An antibody Fv against a bacterial DNA protection protein

The binder covers a largely helical surface of the DNA starvation/stationary phase protection protein from Bacillales, where acidic residues around a short loop adjoin a stretch of leucine, alanine and glycine. Every structure and binding outcome here is computed, and none comes from measurement.

Target sequence: MMSAMKNALNQQLANWIVAEMKLRRFHWQVKGPHFFTLHAKFEELYEEAATHIDELAERIRALGNDALTTLTEALKLATVKEAEGTPSAEEMVKAVVQDFESMVGELQTALAFSESVGDEVSHDLLLAIQAGLQKHVWMLRSFLGE

Starting Fv: VH: QVQLQESGPGLVKPSETLSLTCTVSGFSVSEANWHWVRQAPGKGLEWLGVIYYTGSTSYNTPFTSRLTISVDTSKNQFSLKLSSVTAADTAVYYCARIRFGAFAHWGQGTLVTVSS VL: EIVLTQSPDFQSVTPKEKVTITCRASQSSFYTYHWYQQKPDQSPKLLIKHTSTLQSGIPSRFSGSGSGTDFTLTINSLEAEDAATYYCQQLWGFTWTFGQGTKLEIK

In silico complex, binder last:
Amino acid sequence: MMSAMKNALNQQLANWIVAEMKLRRFHWQVKGPHFFTLHAKFEELYEEAATHIDELAERIRALGNDALTTLTEALKLATVKEAEGTPSAEEMVKAVVQDFESMVGELQTALAFSESVGDEVSHDLLLAIQAGLQKHVWMLRSFLGE
Amino acid sequence: QVQLQESGPGLVKPSETLSLTCTVSGFSVSEANWHWVRQAPGKGLEWLGVIYYTGSTSYNTPFTSRLTISVDTSKNQFSLKLSSVTAADTAVYYCARIRFGAFAHWGQGTLVTVSS
Amino acid sequence: EIVLTQSPDFQSVTPKEKVTITCRASQSSFYTYHWYQQKPDQSPKLLIKHTSTLQSGIPSRFSGSGSGTDFTLTINSLEAEDAATYYCQQLWGFTWTFGQGTKLEIK
């Protein structure tokens, strides 16, 4: 049961590692009339990703387990995909929305599992991450006019 | 067995700062997230804010400019300060703890009256 | 921002009747619906969490259900001690939101 908690936390950790790199790429590559806004927003988001990476890895360590530490491991475990091609600014935002919505859904499963094993500390962390993602999705969809 | 107890003045003058403390027993204040909820006489429950174990806070929108929640680990307490109070801030104030997403533990509540 | 609207605001009920209280969210939510009972001059008490999970010590006449934006609290065979105000509650985007409350009184 607790080893399964490590696996759920490592999957979230992997997703944030891939998302951080994706958001850095978008921060560097975004062009167009919304450059200043999106350049700043993508930076805000990858800085948040770095915070979540540290929180998740340290939680795994606090449970007495090793957190993943290689990009190869992160790519194997993550459900978030690396960026491909040359997306427009709008396509970049849509990609982030899709990733964050998928992560919100996966966090529901991780939250249910943490409660089933009585891991309140992991539950609190995952709930805070999910709440933040919900707000980001709302804001990014608003940017898209949705 | 987690127990929460509110304390502070029952009467506060308009324009002054309402200040309450919640004493936590049976659990370390540094290891959970702590909430304040209030209820005006005859009205419903209103969430005010939370302080997370990290020290970060989140406040309900109407209170963002007036509310401060803080923790004192040496006394195992957390506190609420609400500045610039009016009669509309008269309420029973509860401290509370969330477990697995729900408010599982509540203090007894303390009535604070804002009056001249 | 989520608004939780309960229905009815008030109901006077006869003992042993079935009572249904509804809670409607302005947006869909995940995993965050909870129900509380508050008797006069008492702190709220958690009845049901995560839509349908009955809390320890709560009589089996209470049940919860729902999905999407519509959730219900049901009291099968109301007892006099169930006279109270009932609140639904949800978390979205770091905001904990309560419904306005439903007051039940005994006829």
């Amino acid at each position: 049961m607790m080893s399964a908690m490590k696996n759920a936390l490592n999957q979230q950790l992997a997703n944030w590692i891939v998302a951080e790199m994706k958001l850095r790429r978008f921060h560097w590559q975004v062009k167009g009339p919304h450059f200043f806004t999106l350049h700043a927003k993508f930076e805000e988001l990858y800085e948040e990703a770095a915070t979540h990476i540290d929180e998740l890895a340290e939680r795994i360590r606090a449970l007495g387990n090793d957190a993943l530490t290689t990009l190869t491991e992160a790519l194997k475990l993550a459900t978030v995909k690396e960026a491909e091609g040359t997306p427009s600014a709008e396509e970049m935002v849509k990609a982030v929305v899709q990733d964050f919505e998928s992560m919100v859904g996966e966090l529901q499963t991780a939250l249910a599992f943490s409660e089933s094993v009585g891991d309140e500390v992991s539950h609190d962390l995952l709930l805070a991450i999910q709440a933040g993602l919900q707000k980001h999705v709302w804001m990014l969809r608003s940017f898209l006019g949705e | 067995q987690v127990q929460l107890q509110e304390s502070g003045p029952g009467l506060v003058k308009p324009s002054e700062t309402l200040s309450l403390t919640c004493t936590v027993s049976g659990f370390s204040v540094s290891e959970a997230n702590w909430h304040w909820v209030r209820q005006a006489p005859g009205k419903g429950l209103e969430w005010l804010g939370v302080i997370y174990y990290t020290g970060s806070t989140s406040y309900n929108t109407p209170f963002t400019s007036r509310l401060t929640i803080s923790v004192d680990t040496s006394k195992n307490q957390f506190s609420l300060k609400l500045s610039s109070v009016t009669a509309a801030d008269t309420a029973v104030y509860y401290c509370a703890r969330i477990r697995f997403g729900a408010f599982a533990h509540w203090g007894q509540g303390t009535l604070v009256t804002v009056s001249s | 921002e989520i608004v939780l609207t309960q229905s009815p605001d008030f109901q006077s009920v006869t003992p042993k009747e079935k009572v249904t209280i509804t809670c409607r969210a302005s947006q869909s939510s995940f995993y965050t619906y909870h129900w509380y009972q508050q008797k006069p001059d008492q702190s709220p008490k958690l009845l049901i969490k995560h839509t349908s999970t009955l809390q320890s010590g709560i009589p089996s006449r209470f049940s919860g259900s729902g999905s999407g934006t519509d959730f219900t609290l049901t009291i099968n065979s109301l007892e006099a001690e169930d006279a109270a105000t009932y609140y639904c509650q949800q978390l979205w985007g770091f905001t904990w939101t309560f419904g306005q409350g439903t007051k039940l009184e005994i006829k």

Numbering is sequential along each chain. H: and L: mark the binder's heavy and light chains, and target residues have no prefix. Initially, H:R97 and H:R99 form salt bridges with E120, L:K49 and L:H50 engage E115, and H:F100 lies across the loop. L:F30 and L:Y31 cover the helix around Q108 and L111, while CDR-L3 extends from L127 to W138. Each candidate is made from, and compared with, the parent sequence, the best design so far.

Once H:Y53S/L:F30E/L:F94T is made, the predicted interaction with the target is severely undermined. L:F30 rests on V104 and Q108, and L:F94 on A128, A131 and G132, whereas their replacements only graze Q134 and A131, respectively. The pose shifts, and L:W92 loses its packing against Q134. Neither residue at H:53 makes steady contact, so lost aromatic packing is a plausible cause.

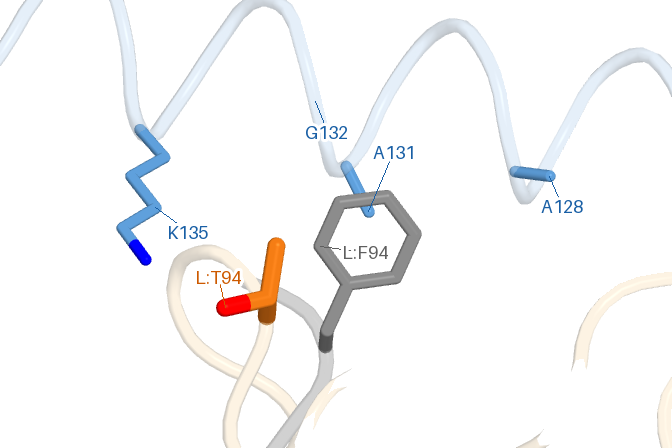
L:F94T beside A128, A131, G132 and K135, with the old side chain gray, the new one orange and target residues blue. In every panel, a dashed line is a polar contact in that particular model; the discussion ignores those that don't recur across predictions.

For H:Y53F/H:R99N/L:G93L/L:F94I, the predicted binding outlook is very negative. The mutations remove a charge paired with E120, enlarge the glycine whose backbone bonds to Q134, and take away the ring that covers A131. No reliable pose emerges, and their effects cannot be separated.

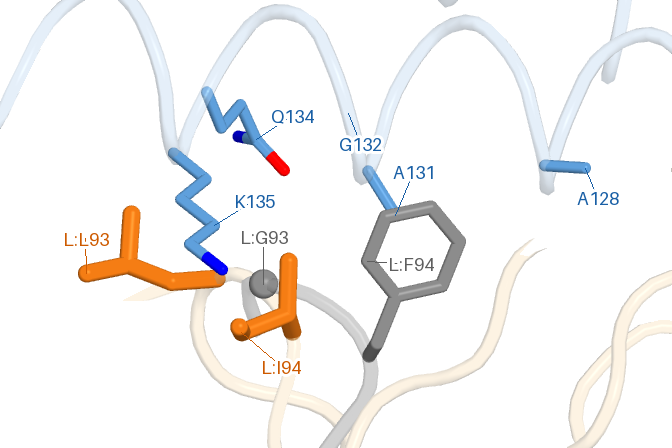
L:F94I and L:G93L near A128, A131, Q134 and K135.

What L:F94Y does to predicted binding is essentially nothing. The tyrosine keeps only G132 of the phenylalanine's packing partners, while H:Y52 picks up A128. The site seems to tolerate a hydroxyl, but the mutation is not retained.

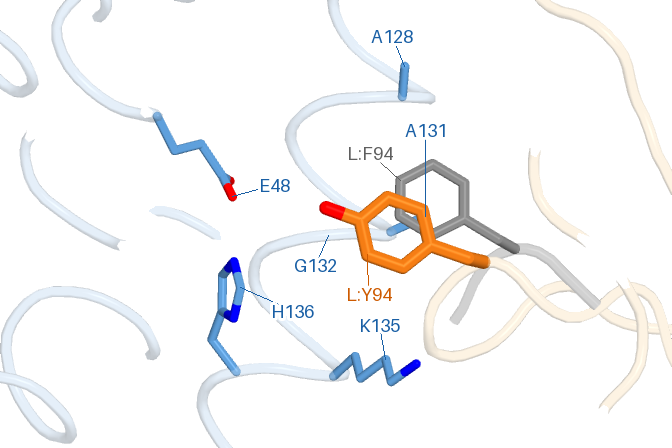
L:F94Y with A128, A131, G132 and K135.

If the binder takes on L:W92Y/L:G93A/L:F94N, its engagement is expected to be impaired. L:W92 packs against Q134 and W138, which tyrosine only brushes, and L:N94 keeps just A131. L:A93 meets K135 in place of the glycine's hydrogen bond to Q134, and H:Y52 reaches A128. These new contacts apparently fail to offset the reduced aromatic surface.

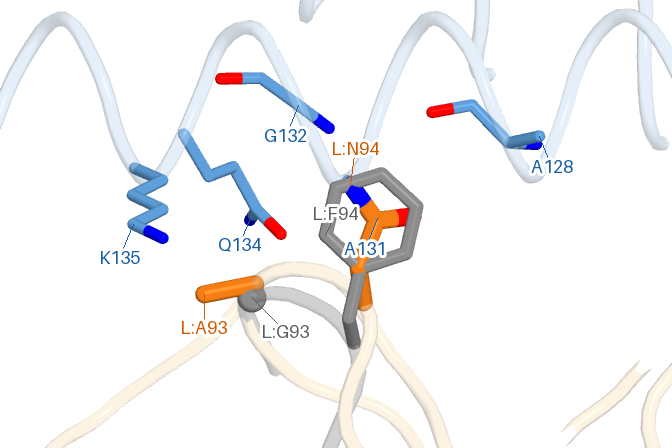
L:F94N and L:G93A beside A131, G132, Q134 and K135.

Mutated by L:K49H/L:L91W/L:F94L, the Fv is expected to bind far less strongly. Histidine, mostly neutral, is a poor substitute in the salt bridge to E115, tryptophan may crowd L127, and leucine removes the ring over A131. These reasons are tentative, since the candidate cannot be placed with confidence.

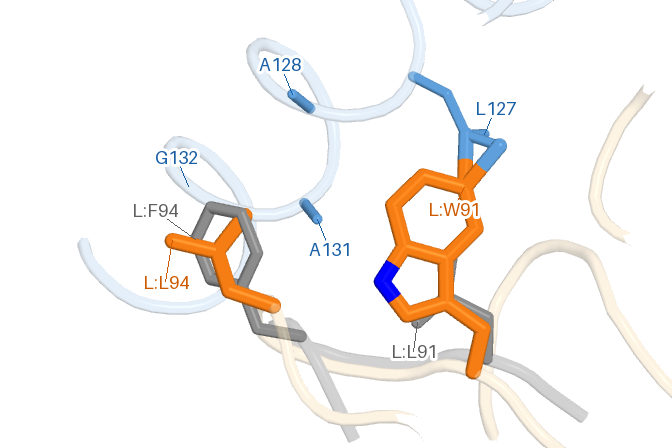
L:F94L and L:L91W with L127, A128, A131 and G132.

The predicted effect of H:R97N/H:G101A/L:H50Y/L:L91D is that binding gets much weaker. In the parent sequence, H:R97 pairs with E120, L:H50 bonds to E115, and L:L91 and H:G101 lie by L127. The new pose is uncertain, but losing a salt bridge and setting a carboxylate against leucine could both be costly.

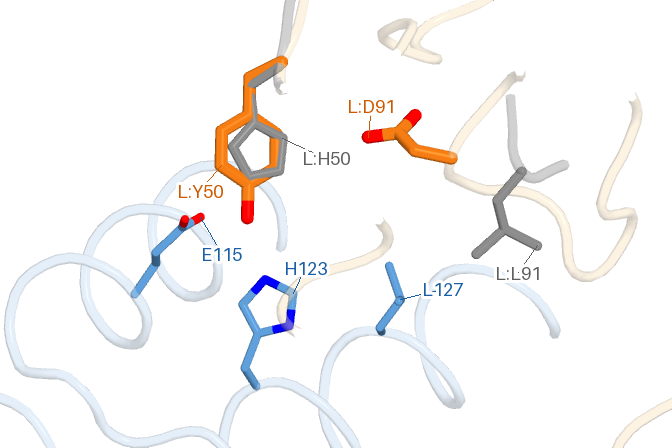
L:H50Y and L:L91D, laid onto the parent pose, near E115, H123 and L127.

Once L:Y31E is made, the modelled interaction is undermined. Tyrosine covers L111 and A112, whereas glutamate makes only glancing contact with L127, Q130 and Q134. This lone mutation suggests that the nonpolar patch suits a ring better than a charge.

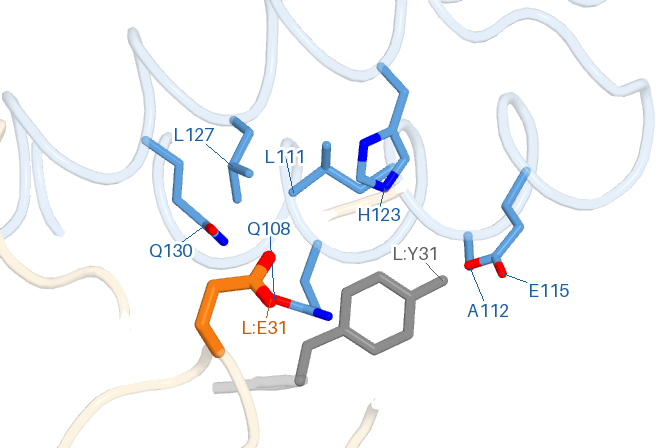
L:Y31E among L111, A112, L127 and Q130.

With L:G93H, the computed outlook for binding is strongly negative. The glycine brings its backbone close enough to hydrogen bond with Q134, and the histidine candidate finds no dependable pose. There is probably too little room for a ring so near the helix.

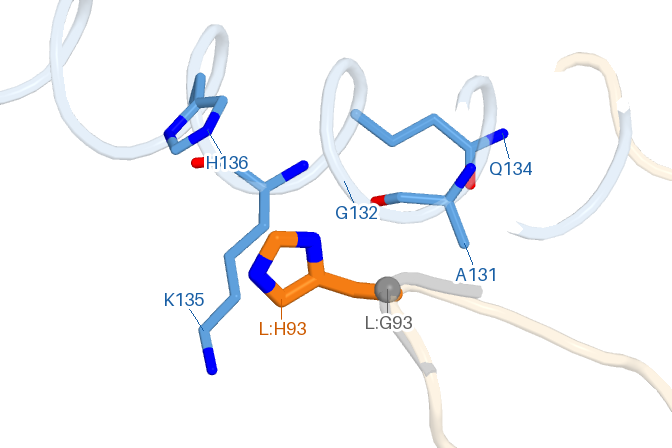
L:G93H, superimposed on the parent pose, beside A131, Q134 and K135.

What H:G101D is predicted to do to binding is reduce it sharply. The glycine only skims H123 and L127, yet with aspartate the binding geometry becomes uncertain. A charged side chain may be hard to accommodate there, so sparse contact need not mean spare room.

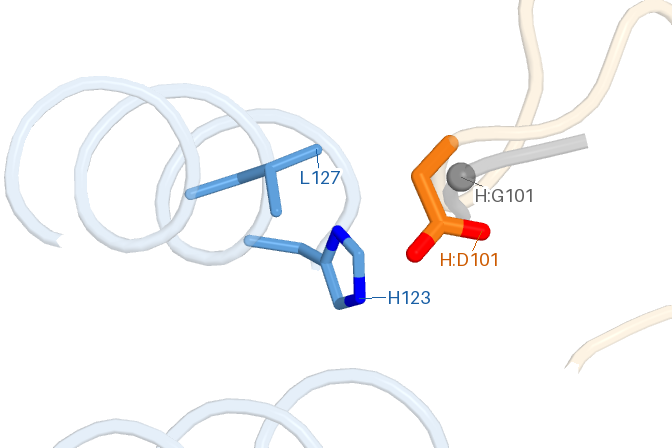
H:G101D next to H123 and L127.

If the binder takes on H:Y53R, its engagement is predicted to be enhanced. Tyrosine has no steady partner, but arginine lies against D124 and forms a salt bridge with it. L:Y31 also gains packing against L127 and Q134 and a hydrogen bond to the A131 backbone. A long, positive side chain appears to complement an available acid, and this candidate becomes the parent sequence.

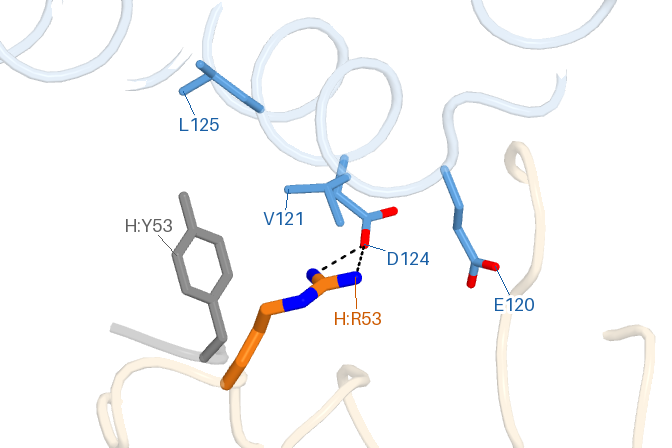
H:Y53R with E120, V121, D124 and L125.

Mutated further by H:Y52R/H:I98L/L:F94Y, the Fv is expected to bind more strongly. H:52 makes no steady contact before or after. H:L98 lightly touches D124 and L127 as well as E120, which isoleucine already brushes. L:Y94 keeps A128 and A131 but not G132, and L:Y31 loses its packing with L127. The contacts do not readily explain the gain. All three mutations are carried forward.

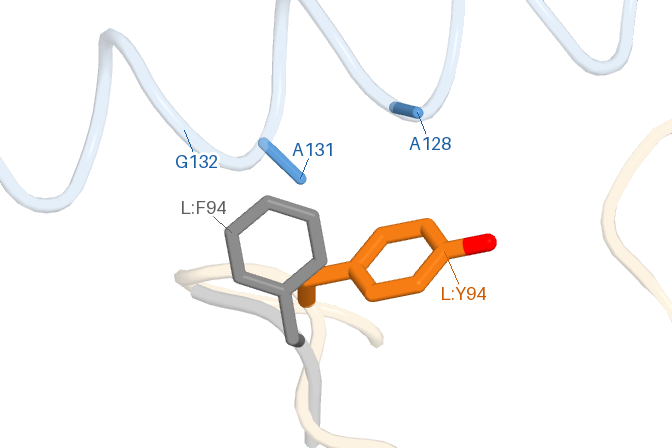
L:F94Y beside A128, A131 and G132.

The expected effect of H:F100N/L:F30S/L:G93W/L:Y94L is that modelled binding gets far weaker. H:F100 spans E115, G118, D119, E120 and H123, a surface that asparagine could hardly cover. The binder also loses the rings that rest on V104 and on A128 and A131, while tryptophan adds bulk near A131 and K135. Without a trustworthy pose, no single mutation can be blamed.

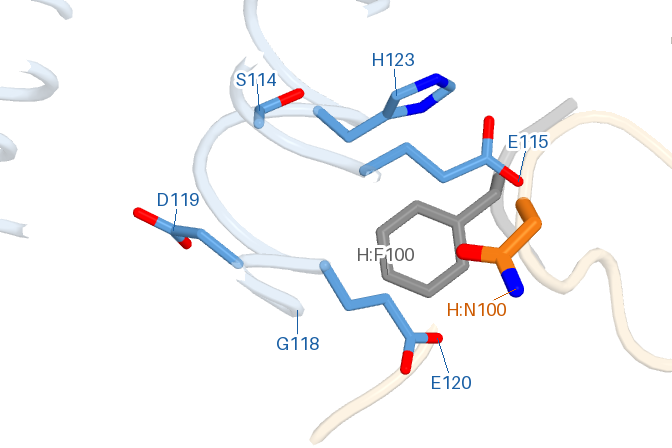
H:F100N, laid onto the parent pose, among E115, G118, D119, E120 and H123.

Once H:F103L/L:T32S/L:T51A/L:G93A is made, the predicted interaction is strengthened. Where glycine only grazes A131 and K135, L:A93 packs against K135 and restores the backbone hydrogen bond to Q134. L:S32 newly brushes L127, and H:103 and L:51 still lack steady contacts. L:Y31 gains packing and a hydrogen bond with H123, while H:R99, L:L91 and L:W92 each lose some packing. A methyl group seems to fit at L:93, but it also occurs in an earlier candidate predicted to fare worse, and it cannot be credited alone. All four mutations enter the parent sequence.

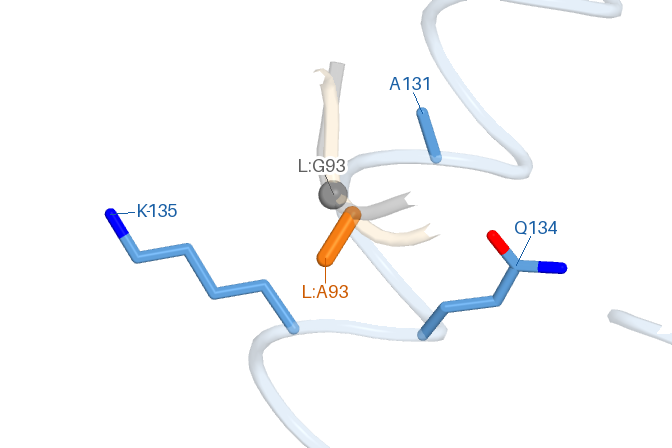
L:G93A with A131, Q134 and K135.

For L:F30Q/L:Y31K/L:Y94L/L:W96M, the predicted binding outlook is very negative. L:Y31 rests on Q108, L111 and H123 and bonds to E115 and H123, whereas lysine scarcely reaches Q108. L:M96 loses the tryptophan's contact with L127. L:Q30 keeps Q108 and adds V104, and L:L94 keeps A131 while trading G132 and K135 for A128. The losses at L:31 and L:96 therefore seem the likeliest causes.

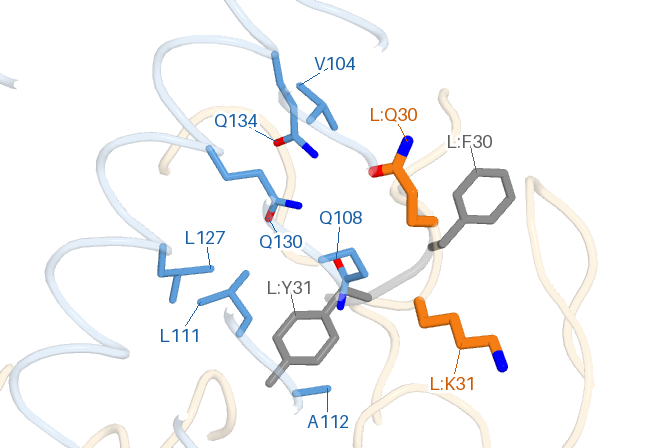
L:Y31K and L:F30Q near V104, Q108, L111 and A112.

The best design carries H:Y52R/H:Y53R/H:I98L/H:F103L and L:T32S/L:T51A/L:G93A/L:F94Y. Its interface is confidently modelled, and its predicted binding is far better than at the start.

Final Fv: VH: QVQLQESGPGLVKPSETLSLTCTVSGFSVSEANWHWVRQAPGKGLEWLGVIRRTGSTSYNTPFTSRLTISVDTSKNQFSLKLSSVTAADTAVYYCARLRFGALAHWGQGTLVTVSS VL: EIVLTQSPDFQSVTPKEKVTITCRASQSSFYSYHWYQQKPDQSPKLLIKHASTLQSGIPSRFSGSGSGTDFTLTINSLEAEDAATYYCQQLWAYTWTFGQGTKLEIK

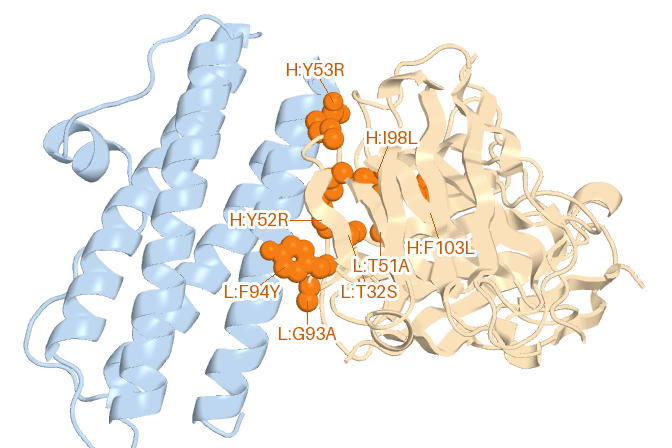
The final complex, with the target pale blue, the binder pale orange and side chains that differ from the start as orange spheres.

The predictions favor positive and hydrogen-bonding side chains opposite the target's acids: H:R97 and H:R99 at E120, L:K49 and L:H50 at E115, and H:R53 at D124, the only gain isolated to one mutation. They also favor aromatic packing, with H:F100 over the loop, L:Y31 on L111 and H123, L:W92 on W138, phenylalanine or tyrosine at L:94 near A131, and L:W96 joining L:L91 on L127. Much of that evidence comes from combined mutations. Close to the helix they prefer small residues, glycine at H:101 and glycine or alanine at L:93. They argue against acids at L:31 or H:101, bulk at L:93, and removing several interface rings at once.